Engineer: A methionine sits in a loop between helices at this site on the target, an XRE family transcriptional regulator from Actinomycetes. The binder is an antibody Fv.

Target: MTDLAMRPLGRAAHKASVESASPAIVARLQEVLGRDVVAIITGKTPRQVSRWISGDATPPLGEQRLLRDTFQVVELLAEVDPDEVVRAWFIGMNPQLEDAAPAEVIAEGRVRDVMAAARAFVNAG

Starting design: VH: QVQLQQSGPRLVRPSQTLSLTCAISGDSISKIFVSWNWIRQSPSRGLEWLGYTQYNYEWNNDYAVSVKSRITVNPDTSRNQFTLQLNSVTPEDTALYYCARDTKIILFGYWGQGTLVTVSS VL: QSALTQPASVSGSPGQSITISCTGTSSDIGEYDNVSWYQQHPDKAPKVLLYYLSYRPSGVSSRFSGSKSGNTASLTISGLQAEDQADYHCSSITDNGYRVFGGGTKLTVL

This is the structural model for those sequences.
């Protein structure tokens, strides 16, 4: 894990690193969500996720966007909740998302709907 | 709300093809990474997964080894439905057939109503 | 001949807690939390009771809970009620993407 795995909280130097899905970003997502959920979000296998983390492979461009979108949602929730609550939020059926899990909704490309639901969750707390 | 409605004949003669249809409402068959499955149930075998079709930027299928040589699951995007075709049936294919939706997070979260198919002469 | 092993039957009295086991291997239940439980009343389709090990769909009572230890997942029903009398099935996904089911467990409420 590199020093660039820090949480990007408003610092300009981190904006460029947030635009790519670095191994450190994928490792952070695996830490919070688990390898199997990251694989589901990207339509890949758990082994492929491990190869992205080790640097043995690079995520395709479409999957990089899904990973960056997921990372933004995770970091928003993690500012106010422990990782275990963030993971549960991604897996649980969400009424604002037609009873789909947020992980499923991100996978289909609806990041704006998921971010809105995440902001609603944070504000209700 | 996702609902699955099954249709198809209930009696099939041995050696013929069993064909069933599952119509989807409240969701799209083309939703990315969603698997549209066929499952059957009999007293001797319990619940048995047969196969699925799934859109993942292209249409993909996977089938249980026990039926792989005889089965086809096809999407019909224009009617928002999918079909089961099981060739060369025998009386051992007599079962209650279900369609079901899964996303790997919510495994078989929605089921059709079931269709009892009898294979006999 | 099911890929996952469940007891054929269990029984309990109203108000008691019961547990139904579902044993697989390291390549399904052991490695993944994608275990689901289904309740099936006579002449009805199975209905998802728990998904992803322990999450309850809307409308499912908190009396139903799930857990796992090693290669064995468990469904626990607390405060047993007559309406709980049904068949219970577990499922999982294997390393190669197969969906697999347990043999089913008939729950009798005495």
């Amino acid at each position: 894990m590199t020093d660039l795995a820090m949480r990007p909280l408003g610092r300009a130097a981190h904006k460029a690193s947030v635009e790519s899905a670095s191994p450190a970003i994928v490792a952070r997502l695996q830490e919070v969500l688990g390898r199997d959920v990251v694989a589901i979000i990207t339509g890949k296998t758990p082994r492929q996720v491990s190869r992205w983390i080790s640097g043995d492979a690079t995520p395709p461009l479409g999957e990089q966007r899904l990973l960056r979108d997921t990372f933004q949602v995770v970091e928003l929730l993690a500012e106010v909740d422990p990782d275990e609550v963030v993971r549960a939020w991604f897996i649980g059926m969400n009424p604002q998302l037609e009873d789909a899990a947020p992980a499923e909704v991100i996978a289909e490309g609806r990041v704006r709907d998921v971010m809105a639901a995440a902001r609603a969750f944070v504000n209700a707390g | 709300q996702v609902q699955l409605q099954q249709s198809g004949p209930r009696l099939v003669r041995p050696s013929q093809t069993l064909s069933l249809t599952c119509a989807i409402s409240g969701d799209s068959i083309s939703k990315i990474f969603v698997s549209w499955n066929w499952i059957r149930q009999s007293p001797s075998r319990g619940l048995e997964w047969l196969g699925y079709t799934q859109y993942n930027y292209e249409w993909n299928n996977d089938y249980a080894v026990s039926v792989k040589s005889r089965i086809t699951v096809n999407p019909d995007t224009s009617r928002n439905q999918f079909t089961l075709q099981l060739n060369s049936v025998t009386p051992e294919d007599t079962a209650l057939y279900y369609c079901a939706r899964d996303t790997k997070i919510i495994l078989f979260g929605y089921w059709g109503q079931g269709t009892l198919v009898t294979v006999s002469s | 001949q099911s890929a996952l092993t469940q007891p054929a039957s269990v029984s309990g009295s109203p108000g008691q807690s019961i547990t139904i086991s579902c044993t697989g291997t390291s390549s399904d239940i052991g490695e993944y939390d994608n275990v689901s439980w289904y309740q099936q009343h006579p002449d009805k389709a199975p209905k998802v009771l728990l998904y992803y090990l322990s999450y309850r769909p809307s409308g499912v009572s908190s009396r139903f809970s799930g857990s796992k230890s090693g290669n064995t997942a468990s469904l626990t029903i607390s405060g047993l009620q007559a309406e709980d009398q049904a068949d219970y099935h577990c499922s999982s996904i294997t390393d190669n993407g197969y969906r697999v089911f347990g043999g089913g467990t008939k729950l009798t409420v005495l």

How do they meet?

Analyst: That methionine, M93, lies against the light chain, as does nearby I91. The heavy chain reaches I40 and a helix bearing E104 and E108. Binder residues carry H: or L:, target residues have no prefix, and numbering is sequential along each chain. All structures and outcomes here are computed predictions, plausible but unconfirmed by measurement.

Engineer: What does H:T103R do? In CDR-H3, the threonine rests against E104 and hydrogen bonds to it.

Analyst: Predicted affinity is about the same, so the starting design remains the incumbent, our best so far. Arginine forms salt bridges with E104 and E108, and H:I105 gains contacts, but H:F33 leaves T42 and G43. These changes may cancel out.

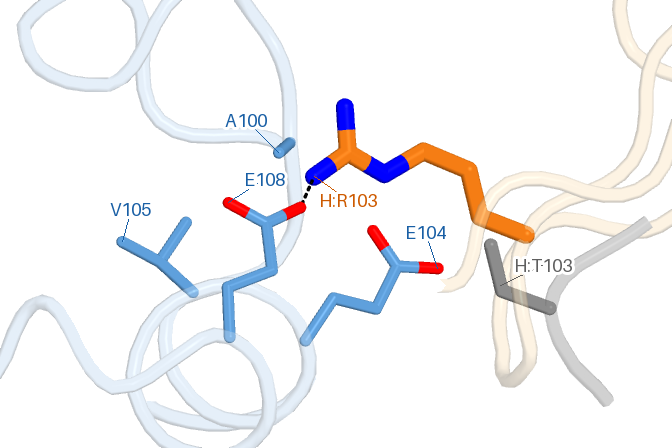
H:T103R beside A100, E104, V105 and E108, with the old side chain gray, the new one orange and target residues blue. In every panel, a dashed line is a polar contact in that particular model; the text follows the consensus of the predictions, so the two can differ.

Engineer: And L:Y55I? This CDR-L2 tyrosine lies across A88, I91 and G92.

Analyst: The variant is predicted to bind more weakly. Isoleucine reaches only I91, suggesting that a short, branched side chain cannot cover the patch as a ring does.

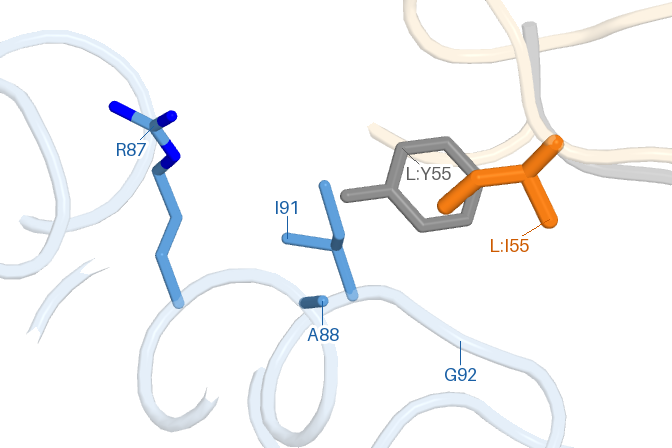
L:Y55I with target residues R87, A88, I91 and G92.

Engineer: In the same loop, L:S58 just grazes M93. What about L:S58D?

Analyst: Predicted affinity decreases. The aspartate sits near the target's D99, and repulsion between the negative charges is the likely cost.

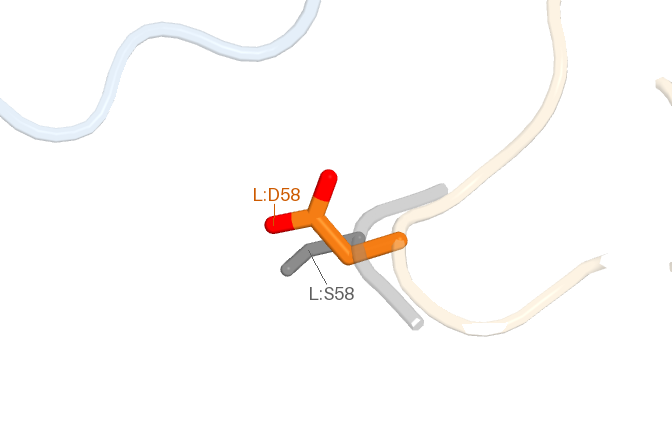
L:S58D, with no target residue near enough to be drawn.

Engineer: H:K31S replaces a CDR-H1 lysine that lies against E108 and forms a salt bridge with it. What follows?

Analyst: This variant is predicted to bind worse. Serine makes no lasting contact with the target, probably because it lacks both the reach and the charge to engage E108.

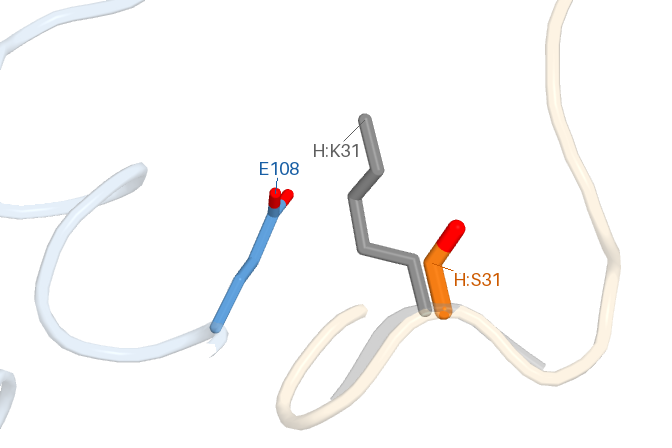
H:K31S with target residue E108.

Engineer: Back at the threonine that hydrogen bonds to E104, how does H:T103N fare?

Analyst: It is predicted to bind more weakly. Asparagine keeps the same interactions with E104, so local contacts don't explain the result. Elsewhere, H:I106 leaves M93, and L:Y51 loses its hydrogen bonds to the backbone of I91 and M93, which may account for it.

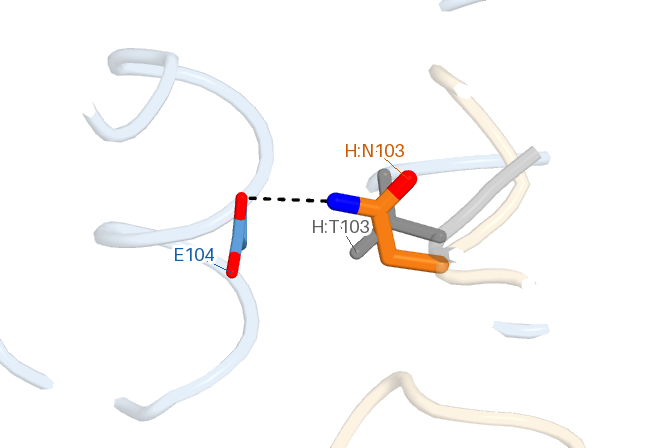
H:T103N with target residue E104.

Engineer: Also in CDR-H3, H:I105 touches I40 and A103. What happens with H:I105L?

Analyst: Predicted affinity increases, and this variant becomes the incumbent. Leucine keeps I40 and exchanges A103 for I91 and E104. It is the same size as isoleucine but branches farther from the backbone, a shape that may fit better between these helices. That apparently outweighs losing the contact of H:I106 with M93 and the hydrogen bond from L:Y52 to D36.

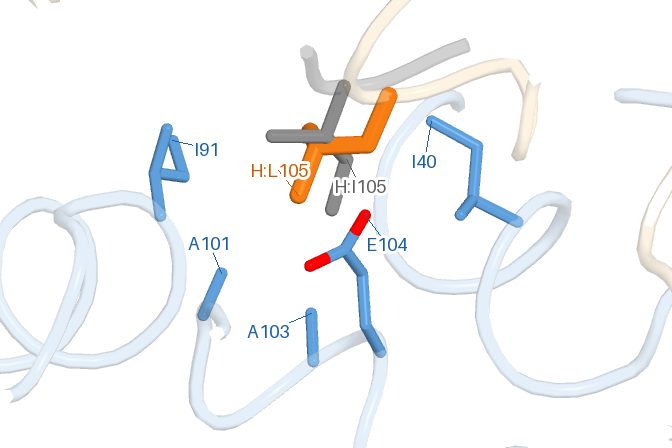
H:I105L among target residues I40, I91, A101, A103 and E104.

Engineer: With that leucine in place, H:T103 still hydrogen bonds to E104. What does H:T103R do now?

Analyst: Predicted affinity decreases sharply, so threonine stays. Arginine again pairs with E104 and E108, but now also approaches the positive R110. Repulsion there may explain why a previously neutral substitution is costly beside the leucine.

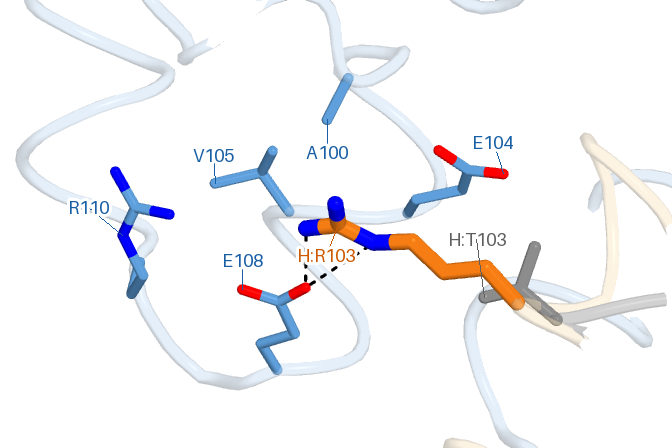
H:T103R with target residues A100, E104, V105, E108 and R110.

Engineer: L:N34, in CDR-L1, only brushes D36 and I40. How about L:N34Y?

Analyst: The variant is predicted to bind more tightly and becomes the incumbent, retaining H:I105L. Tyrosine settles against both D36 and I40. Its larger ring probably fills space that asparagine leaves open along this helix.

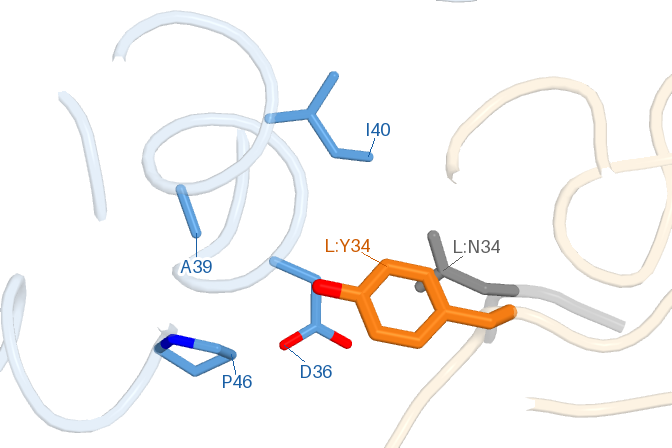
L:N34Y with target residues D36, A39, I40 and P46.

Engineer: In this incumbent, L:Y55 contacts A88 and I91. What comes of L:Y55F?

Analyst: There is little change in predicted affinity, and the tyrosine is kept. Phenylalanine covers A88, I91 and G92, while a salt bridge appears elsewhere between L:D95 and R47. Together with the isoleucine variant, this suggests that the ring matters more here than the hydroxyl.

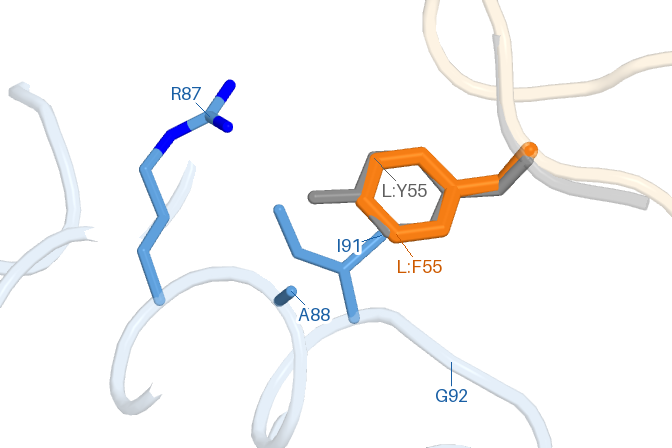
L:Y55F with target residues R87, A88, I91 and G92.

Engineer: H:F33Y adds a hydroxyl to the CDR-H1 ring resting on T42, G43 and A107. What is the effect?

Analyst: It is predicted to bind about as well, so the incumbent stands. Tyrosine touches the same residues, and its hydroxyl finds no evident partner. The light chain gains contacts with R35 and P46, while H:N56 loses a hydrogen bond to the G43 backbone.

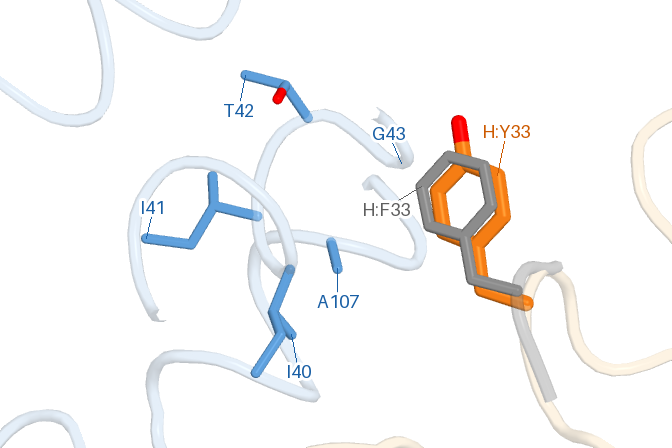
H:F33Y with target residues I40, I41, T42, G43 and A107.

Engineer: The framework residue L:Y51 lies against I91 and M93 and hydrogen bonds to their backbone. What about L:Y51I?

Analyst: The variant is predicted to bind far worse. No reliable arrangement of the complex emerges, so its contacts can't be described. Losing both the ring and its hydrogen-bonding hydroxyl is a plausible cause.

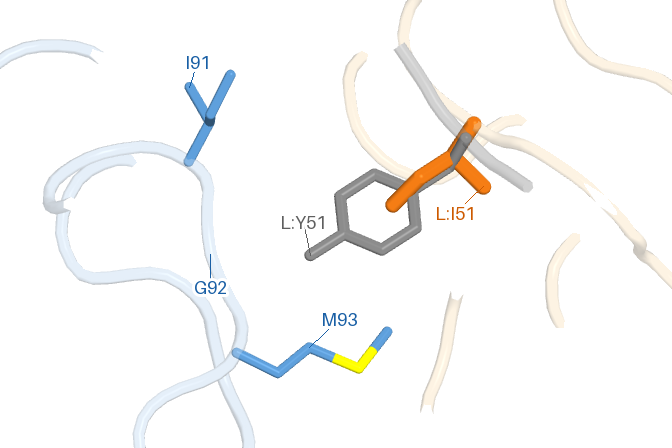
L:Y51I with target residues I91, G92 and M93.

Engineer: In CDR-L1, L:E31 forms a salt bridge with R35. How does L:E31S compare?

Analyst: Predicted affinity holds roughly steady, and the substitution is not carried forward. A backbone hydrogen bond to R35 replaces the salt bridge, L:Y32 also meets R35, and L:Y34 gains contacts, although H:N56 loses its bond to G43. The new interactions may make up for the missing charge pair.

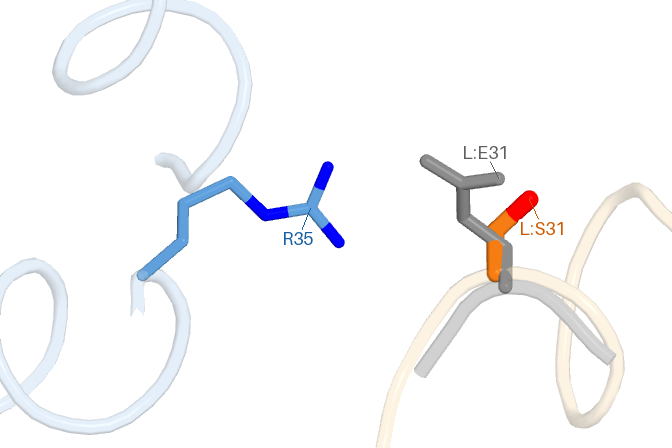
L:E31S with target residue R35.

Engineer: And L:Y51F, at the tyrosine that hydrogen bonds to the I91 and M93 backbone?

Analyst: Predicted affinity decreases greatly. Phenylalanine has no stable contact with the target, and across the interface H:K31 loses E108 while H:T103 no longer rests against E104. Only the hydroxyl is removed, so its hydrogen bonds probably help position the whole Fv. That also fits the isoleucine result here.

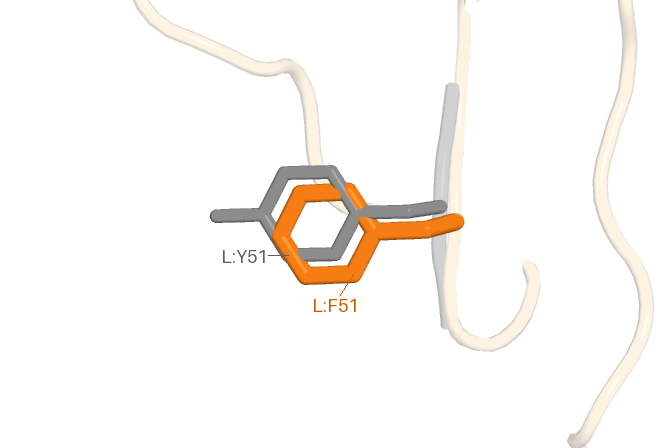
L:Y51F, with the old binder overlaid on the new pose and no target residue near enough to be drawn.

Engineer: Its CDR-L2 neighbor L:Y52 touches D36, V37 and I91. What does L:Y52R do?

Analyst: This variant is predicted to bind much more weakly. The Fv sits differently on the target, with the arginine forming a salt bridge to E104. That pairing seems a poor replacement for a ring against the nonpolar V37 and I91.

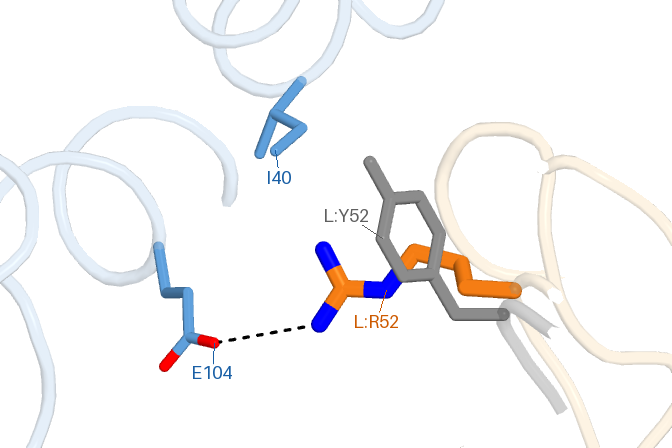
L:Y52R with target residues I40 and E104, the old binder overlaid on the new pose.

Engineer: H:K104, in CDR-H3, leans on I40. What happens with H:K104V?

Analyst: Predicted affinity is essentially unchanged, leaving the incumbent in place. Valine also touches I40, and L:D95 gains a salt bridge with R47. The lysine probably contributes through its hydrocarbon portion more than its charge.

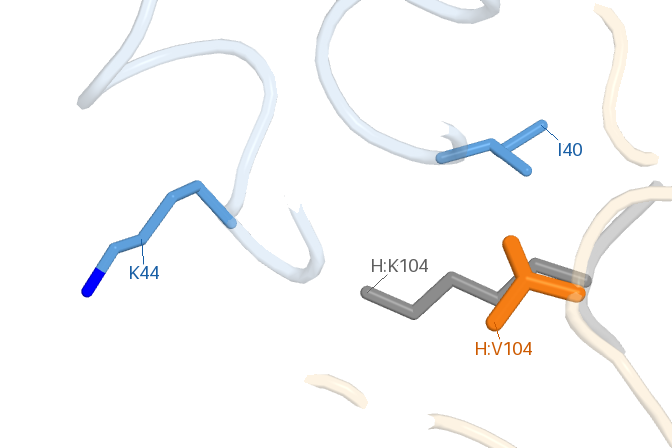
H:K104V with target residues I40 and K44.

Engineer: Which design is best overall?

Analyst: The one carrying H:I105L + L:N34Y. It is predicted to bind far better than the starting design, and its interface is modelled with confidence.

Final design: VH: QVQLQQSGPRLVRPSQTLSLTCAISGDSISKIFVSWNWIRQSPSRGLEWLGYTQYNYEWNNDYAVSVKSRITVNPDTSRNQFTLQLNSVTPEDTALYYCARDTKLILFGYWGQGTLVTVSS VL: QSALTQPASVSGSPGQSITISCTGTSSDIGEYDYVSWYQQHPDKAPKVLLYYLSYRPSGVSSRFSGSKSGNTASLTISGLQAEDQADYHCSSITDNGYRVFGGGTKLTVL

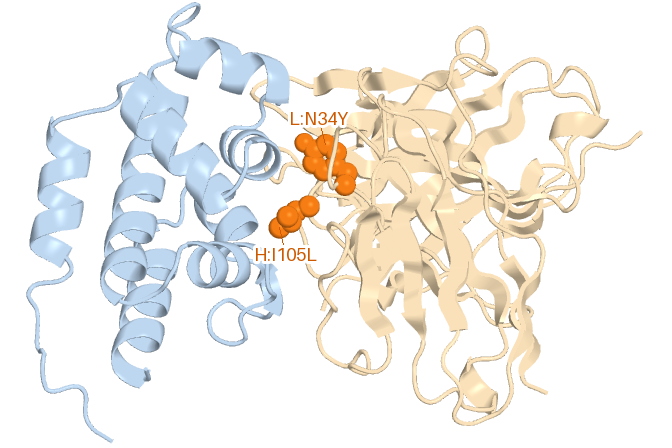
The whole final complex, with the target pale blue, the binder pale orange and the side chains of H:I105L + L:N34Y as orange spheres.

Engineer: So what does this target want from a binder?

Analyst: The predictions favor close packing around I40 and I91, with leucine at H:105, tyrosines at L:34 and L:52, and an aromatic ring at L:55. They strongly favor tyrosine at L:51, where it can hydrogen bond to the backbone of I91 and M93. Along the acidic helix, they favor lysine at H:31 for E108 and threonine at H:103 for E104. There is more latitude elsewhere, since tyrosine at H:33, valine at H:104 and serine at L:31 are each tolerated.

The predictions argue against removing the L:Y51 hydroxyl, giving up the rings at L:52 or L:55, and placing a negative charge near D99 or a positive one near R110. New salt bridges bring no predicted gain in these variants, whereas both predicted improvements come from uncharged side chains that appear to fit the surface more closely.